We start with a nanobody of 125 residues that sits against its target using all three CDR loops. The target is a LytR/AlgR family response regulator transcription factor from an unclassified Aquirufa, possibly just one domain of it.

Here is the target: MKTTLKLPELQSCLISDVIYIEGKSNYSIIYTKTAEPITMAKTLKKFESQLRLHPFLRIHKSYLINQAHLTSQSLSPENSLQLSNGTILPVSRRKREQIKKSL

And here is the starting nanobody: QVQLQESGGGLVQAGGSLRLSCAASGRTSSILVMGWFRQAPGKEREFVATIYWLGGFEYYTDSVKGRFTISRDNAKNTVYLQMNSLKPDDTAVYYCAAGPKASEDITGEEEYDYWGQGTQVTVSS

The two are predicted to dock like this:
């Protein structure tokens, strides 16, 4: 079981500190509760695989969130999730349908 | 605002199985985590299992891993606890709990705003 995520320059952070990861074409940005965002040359797909034993959820082509940081959800016409740092992220149409069925 | 109703408790011999259910009603869209705690006679209430509602990720206390399985039915707003290979030490009142907020410590009672009335599980030897 691993509790830390390895970072560049021999750094690491607790996986529990990761709030969400934003995907770009060929790199990702890791947002944490304690530090500046961290850019890594790794795709969201690779992060999903690496973090499969932790409560991360792909909600959008561009967003992988840590559910431990989920603070609310909005089911109005614009389905979105709010995270512990106040960030609000959109949920893709496919995930919106899954959420709508659960209500 | 959210009401929880447990069912499925009862008397069973050691080695047997029971399935607990907890149906949620009311403002169920506010639920982000849902799970089970238990309280044995003379002991403090302890965490058993919980599930993150949106993605279905499951957590278990060590003493039940491999024997208990939590699951959900989103259409019915219901969680289940399948309890196999029951032991006398599993005897307790089992409480369903639900919370509007997820956190790093989902094993703590403070993360859960809504509680059921409890259902008795008795495992005889």

Every structure and outcome we discuss is computed, and none is measured. Numbering runs sequentially along each chain, with no antibody scheme.

In CDR1, Ser29 hydrogen-bonds to target Gln73 through the backbone, and Leu32 lies against target Leu70, Thr71 and Gln73. In CDR2, Tyr52 and Phe57 both meet target Pro55, while Leu54 reaches target Leu57, Leu81 and Ile99. CDR3 pairs its backbone with target Leu70 and places Glu104 near target Ser16. Framework Asn74 rests on target Ser102.

Mutations are always in the nanobody. We make each mutant from the best design so far, which we call the reference, and compare the two.

## Mutant 1: positions 52, 55 and 102

We begin with Tyr52Asn, Gly55Leu and Ala102Ser. Tyr52 covers target Pro55, Gln67 and Ala68, and the backbones of Gly55 and Ala102 hydrogen-bond to target Gln67 and Leu70, respectively.

Predicted affinity is far lower than the reference's. No reliable pose emerges, so we have no new contacts to inspect. Losing the ring or crowding the glycine site could each be responsible.

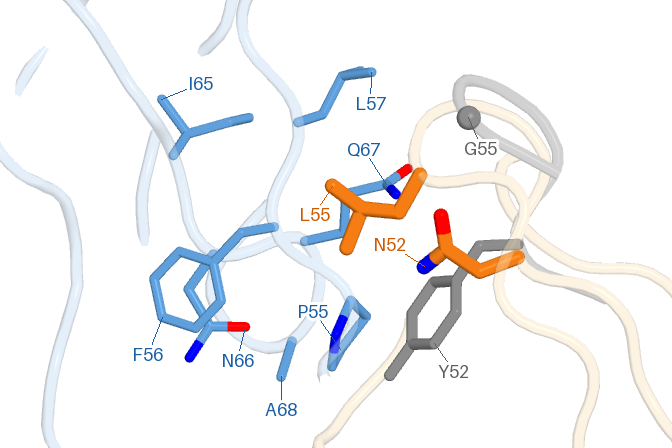
Gly55Leu and Tyr52Asn are laid onto the earlier pose near target Pro55, Gln67 and Ala68, with old side chains gray, new ones orange and target residues blue. These views use one predicted model apiece and draw its polar contacts as dashes; some don't hold up in repeat predictions, and the text doesn't count them.

## Mutant 2: positions 58 and 104

Next come Glu58Ala and Glu104Asn. Glu58 has no lasting contact. Glu104 touches target Ser16 and forms a salt bridge with target Lys33, but also sits near the negative target Asp17.

Per the model, binding moves upward, and this becomes the reference. Ala58 makes no steady contact either, while Asn104 hydrogen-bonds to the backbone of target Ser16 and rests against that residue and target Ala68. Relief from charge repulsion may outweigh the lost salt bridge, though we cannot separate the two mutations.

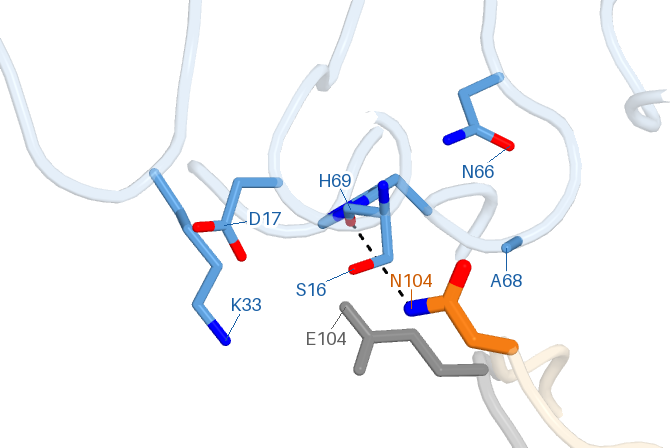
Glu104Asn is shown with target Ser16, Asp17, Lys33 and Ala68.

## Mutant 3: positions 52, 100 and 102

Now take Tyr52Trp, Pro100Ser and Ala102Val. Tyr52 holds its original contacts, Pro100 grazes target Thr71, and Ala102 now leans on target Ala68.

Under these mutations, expected affinity goes down sharply. The model cannot place the nanobody with confidence. Tryptophan and valine both add bulk at the interface, so crowding is plausible.

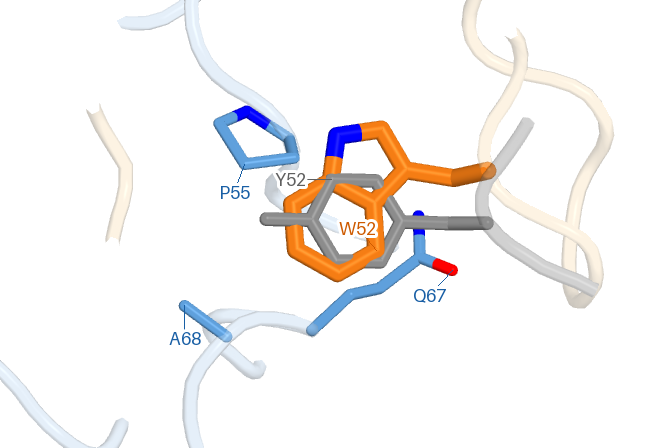
Tyr52Trp is shown beside target Pro55, Gln67 and Ala68.

## Mutant 4: positions 52, 55 and 57

Within CDR2 we try Tyr52Phe, Gly55Ser and Phe57Tyr. Tyr52 and Gly55 both contact target Gln67, and Phe57 lies along target Leu53, His54 and Pro55.

This mutant's computed affinity is much lower, and its pose is uncertain. Each mutation only adds or removes a hydroxyl or a small side chain, which suggests that this loop has little tolerance.

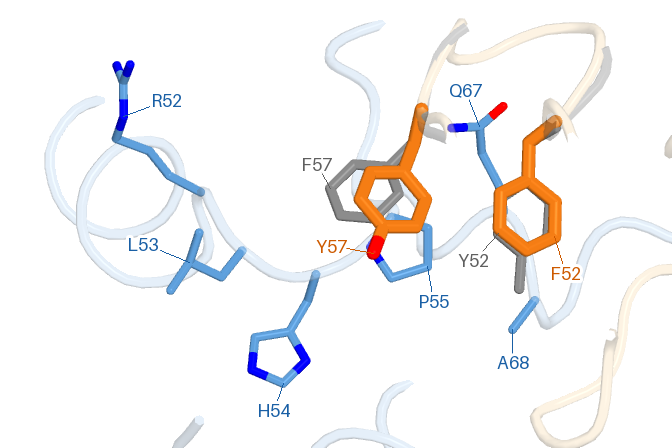
Phe57Tyr and Tyr52Phe are overlaid on the earlier pose near target Leu53, His54, Pro55 and Gln67.

## Mutant 5: positions 32, 103 and 104

Here we have Leu32Tyr, Ser103Thr and Asn104Pro. Leu32 sits on target Leu70 and Thr71, Ser103 brushes target Ala68, and Asn104 bonds to target Ser16.

Modelled binding moves steeply downward, with no dependable pose. Proline lacks asparagine's hydrogen-bonding amide and constrains the loop, and tyrosine may be too large for the leucine's place.

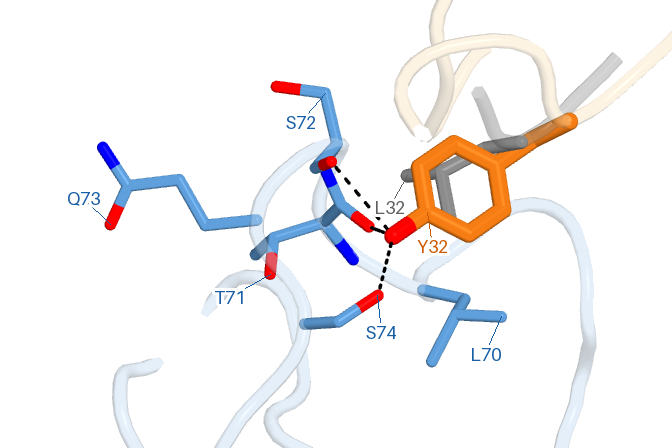
Leu32Tyr is shown against the target stretch from Leu70 to Ser74.

## Mutant 6: position 56

Consider Gly56Phe on its own. The glycine only just reaches target Leu103.

Under Gly56Phe, predicted affinity goes down. The ring does find a contact, on target Ser102, so the contacts alone don't explain the loss. Perhaps the turn favors a backbone shape that glycine adopts more easily.

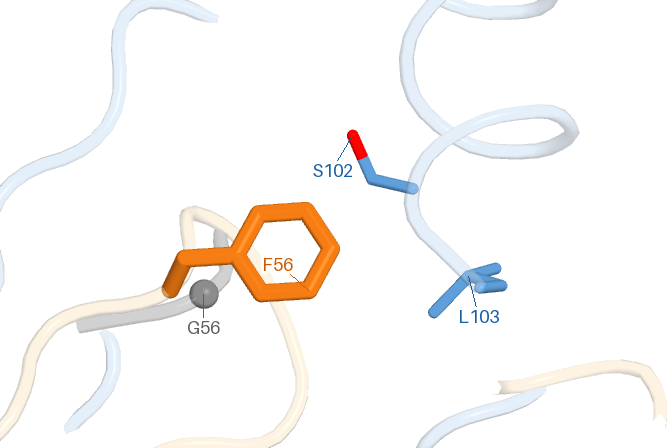
Gly56Phe is shown with target Ser102 and Leu103.

## Mutant 7: positions 29, 33 and 102

We turn to Ser29Leu, Val33Ile and Ala102Gly. Ser29 has its backbone bond to target Gln73, Val33 has no steady partner, and Ala102 touches target Ala68.

Affinity comes out higher in the prediction, and we carry all three forward. Leu29 keeps the bond, and Ile33 still has no partner. Gly102 and Ser103 now pair backbone to backbone with target Leu70 and Ala68, respectively. Leu32 gains target Ser72 and Lys101 gains target Thr71, while Asn104 leaves target Ala68. Removing a methyl group may let CDR3 settle closer, although this mutant doesn't isolate that effect.

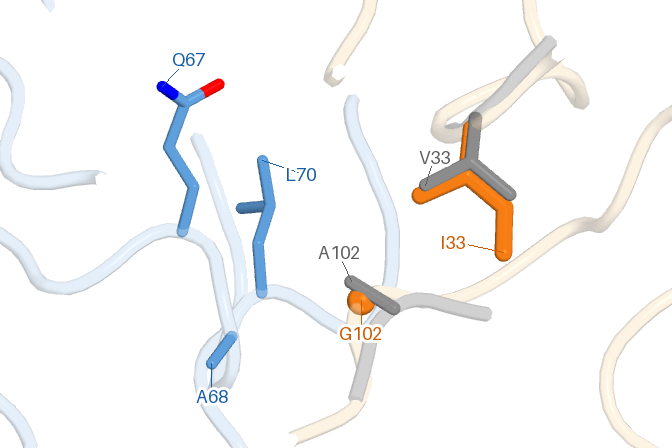
Ala102Gly and Val33Ile are shown with target Gln67, Ala68 and Leu70.

## Mutant 8: positions 54 and 100

The next pair is Leu54Phe and Pro100Lys. Leu54 now nestles among target Leu70, Leu81 and Ile99, and Pro100 skims target Thr71.

Per the model, binding moves downward. Phe54 contacts target Leu57, Gln73, Ile99 and Leu103 and makes a backbone hydrogen bond to target Gln67, but leaves target Leu70 and Leu81. Lys100 makes no steady contact. Leu32 loses target Ser72 and Gln73, and Gly55 loses its bond to target Gln67. The larger ring seems to displace its neighbors.

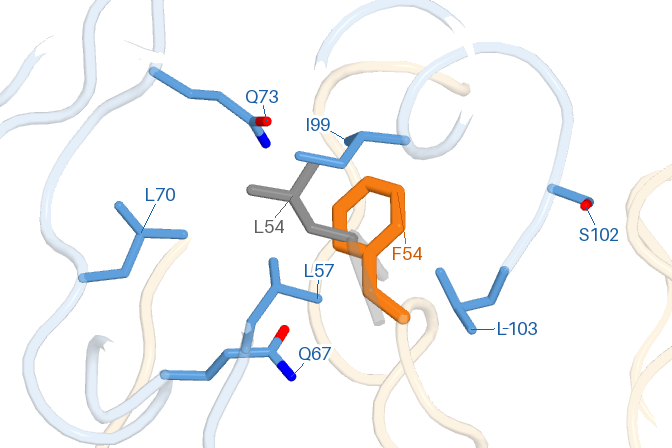
Leu54Phe is shown among target Leu57, Gln67, Leu70, Gln73, Ile99 and Leu103.

## Mutant 9: position 100

Now we make Pro100Arg alone, replacing the proline that lightly touches target Thr71.

Under Pro100Arg, computed affinity goes up, giving us a new reference. Arginine touches target Thr71 just as lightly, and Lys101 stops packing there, so the contacts offer no explanation. A change in loop flexibility is one possibility.

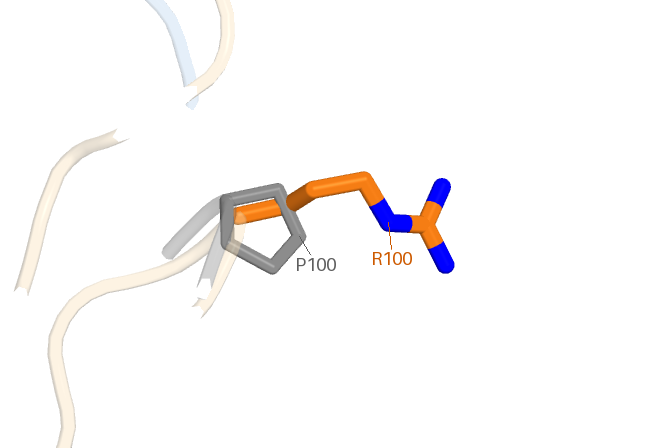
Pro100Arg is shown with no target residue close enough to draw.

## Mutant 10: positions 52 and 57

Back in CDR2, we try Tyr52Leu and Phe57Trp. Tyr52 rests on target Pro55 and Gln67, and Phe57 on target Leu53, His54 and Pro55.

The mutant's predicted affinity is far below the reference's, and no convincing pose appears. Aromatic faces stack well on proline, and reshaping both side chains around target Pro55 probably spoils that fit.

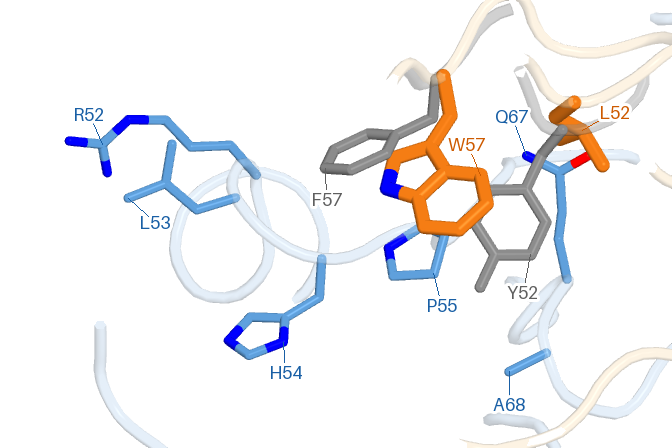
Phe57Trp and Tyr52Leu are placed on the earlier pose near target Leu53, His54, Pro55 and Gln67.

## Mutant 11: position 32

Leu32Asn replaces a side chain that spans target Leu70, Thr71, Ser72 and Gln73.

In the model, binding moves strongly downward. Asn32 hydrogen-bonds to the backbone of target Leu70 but packs against that residue alone. Leu29 loses its packing on target Gln73 and Leu75, and framework Arg72 loses a bond to the backbone of target Ile99. A new hydrogen bond apparently cannot replace leucine's broad nonpolar contact.

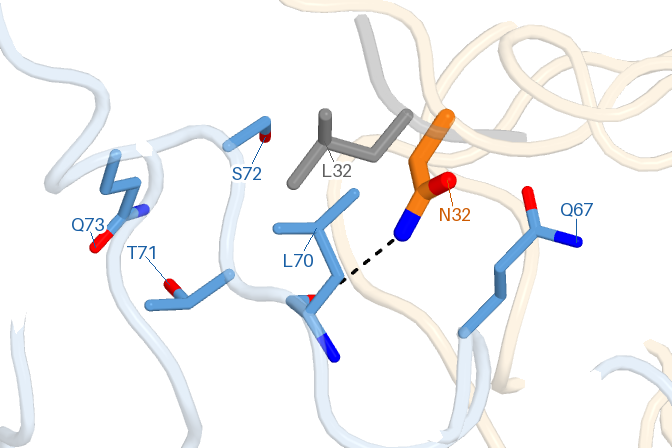
Leu32Asn is shown with target Gln67 and Leu70 through Gln73.

## Mutant 12: positions 29, 105 and 108

Here we combine Leu29Ile, Asp105Tyr and Gly108Leu. Leu29 lies on target Gln73 and Leu75, with a backbone bond to the former. Asp105 and Gly108 have no steady contacts.

Under this combination, expected affinity goes up, and we adopt it as the reference. Ile29 keeps the packing without the bond, and neither Tyr105 nor Leu108 engages the target. The contacts don't account for the gain, and we cannot credit any one mutation.

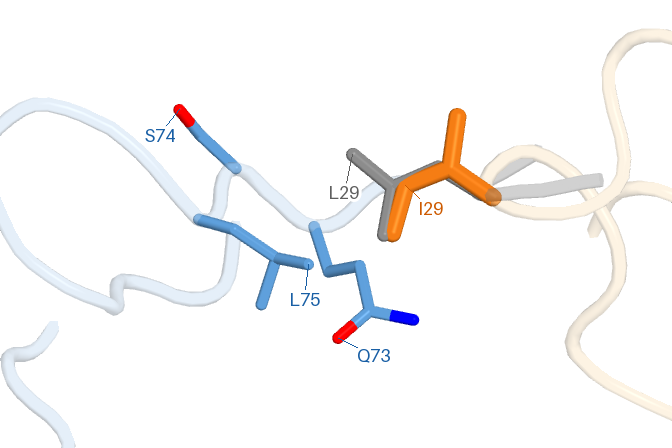
Leu29Ile is shown beside target Gln73, Ser74 and Leu75.

## Mutant 13: positions 55 and 101

Take Gly55Val with Lys101Thr. Gly55 now only brushes target Leu57 and Gln67, and Lys101 grazes target Leu70 and Thr71.

Computed affinity is much lower than the reference's. Yet Val55 packs against target Pro55, Leu57 and Gln67, with a backbone bond to the last, and Thr101 meets target Thr71. Leu32, Tyr52 and Leu54 also pick up contacts, though Leu32 loses target Ser72. The added contacts don't explain the drop; a branched residue may strain the glycine turn.

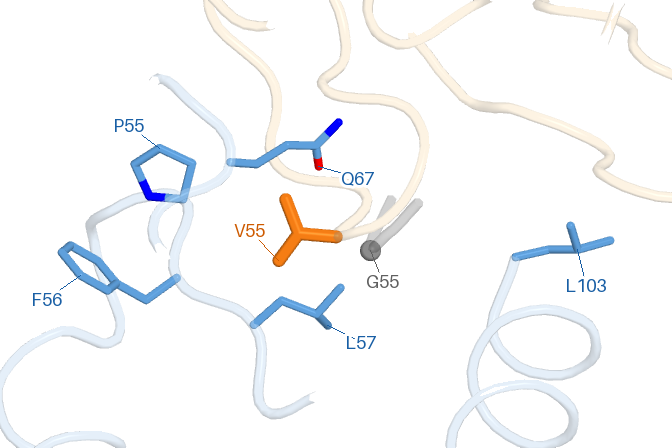
Gly55Val is shown with target Pro55, Leu57 and Gln67.

## Mutant 14: positions 55, 57 and 100

Next are Gly55Arg, Phe57Ile and Arg100Phe. Gly55 and Arg100 touch the target only lightly, while Phe57 covers target Leu53, His54 and Pro55.

Per the model, binding moves far downward, leaving no trustworthy pose. Filling the glycine site and removing the ring at 57 are both plausible causes.

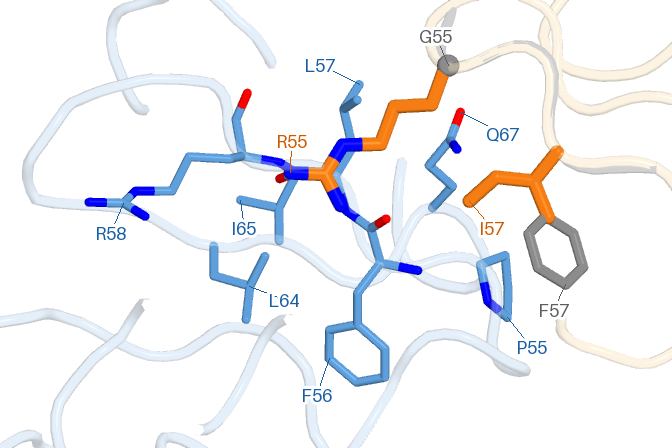
Phe57Ile and Gly55Arg are laid onto the earlier pose near target Pro55, Leu57, Arg58 and Gln67.

## Mutant 15: positions 52, 57 and 103

We try Tyr52Phe and Phe57Tyr with Ser103Thr. The two rings share target Pro55, and Ser103 pairs with the backbone of target Ala68.

Under these mutations, predicted affinity falls a long way, and the pose is again unresolved. The same ring swap appears in mutant 4, so we suspect hydroxyl placement matters, though threonine could also disturb CDR3.

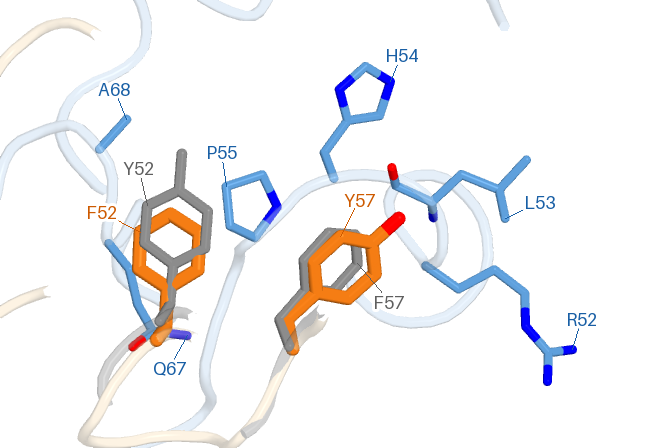
Phe57Tyr and Tyr52Phe are superimposed on the earlier pose by target His54, Pro55, Gln67 and Ala68.

## Mutant 16: positions 29, 52 and 103

Now consider Ile29Leu, Tyr52Ala and Ser103Ala. Ile29 contacts target Gln73 and Leu75, Tyr52 contacts target Pro55 and Gln67, and Ser103 bonds to target Ala68.

This mutant's modelled affinity is far lower, and the nanobody sits differently. Leu29 has no steady contact, Ala52 just reaches target Gln67, and Ala103 only skims target Pro55 and Ala68. Earlier references carry Leu29, so the alanines are the likelier cause, particularly the loss of the ring.

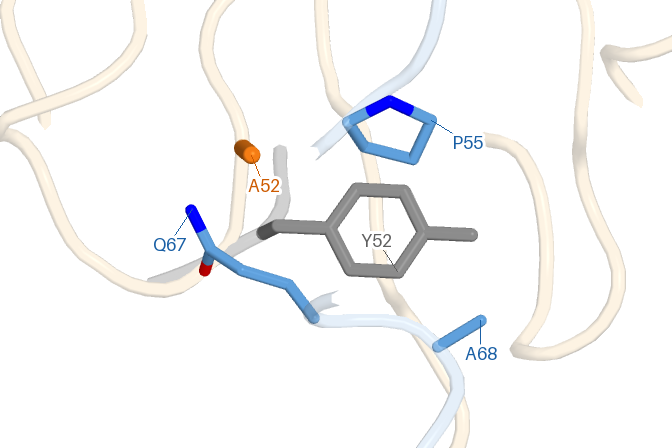
Tyr52Ala is shown with target Pro55, Gln67 and Ala68.

## Mutant 17: positions 52 and 56

Here we pair Tyr52Phe with Gly56Arg. Tyr52 lies on target Pro55 and Gln67, and Gly56 has no steady contact.

Predicted binding moves sharply downward, without a credible pose. Either the missing hydroxyl or a side chain in the turn could be the cause, and both would fit earlier mutants.

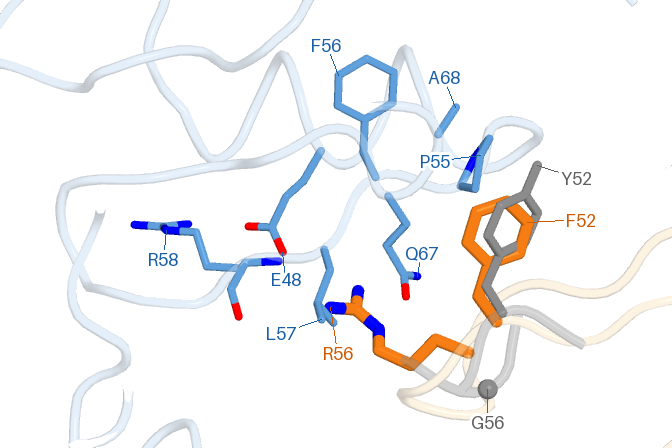
Tyr52Phe and Gly56Arg are overlaid on the earlier pose near target Glu48, Pro55, Arg58 and Gln67.

## What the target wants

Our best design is mutant 12, with a confidently modelled interface and far stronger predicted binding than the start. It carries Ser29Ile, Val33Ile, Glu58Ala, Pro100Arg, Ala102Gly, Glu104Asn, Asp105Tyr and Gly108Leu.

Its sequence is: QVQLQESGGGLVQAGGSLRLSCAASGRTISILIMGWFRQAPGKEREFVATIYWLGGFAYYTDSVKGRFTISRDNAKNTVYLQMNSLKPDDTAVYYCAAGRKGSNYITLEEEYDYWGQGTQVTVSS

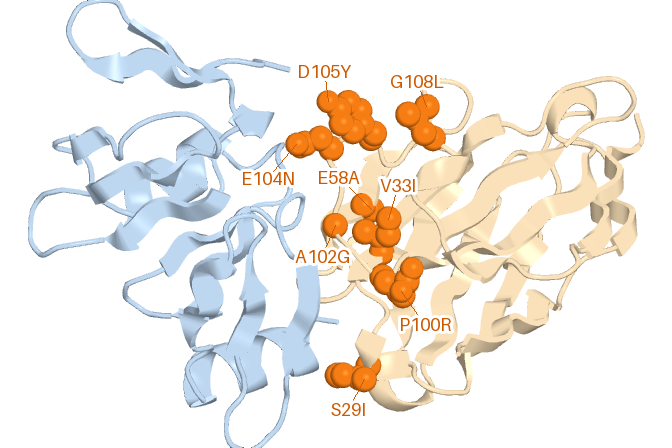
The whole final complex shows the target in pale blue and the nanobody in pale orange, with side chains that differ from the start as orange spheres.

The predictions favor aliphatic side chains along the target's stretch from Leu70 to Leu75: Ile29, Leu32 and Leu54, the last also reaching target Leu81. Framework Arg72 adds contact with target Leu103. Around target Pro55 they favor Tyr52 and Phe57, with glycines at 55 and 56. Every mutant altering those four positions fares worse, although only position 56 is tested alone.

In CDR3, they favor small residues, Gly102 and Ser103, whose backbones pair with target Leu70 and Ala68, and a neutral Asn104 at target Ser16. Arg100 is favored over proline for reasons the contacts don't reveal.

They argue against a small polar residue at 32 and bulk in the CDR2 turn. More tentatively, they disfavor a ring at 54, swaps at 52 and 57, and a negative charge beside target Asp17.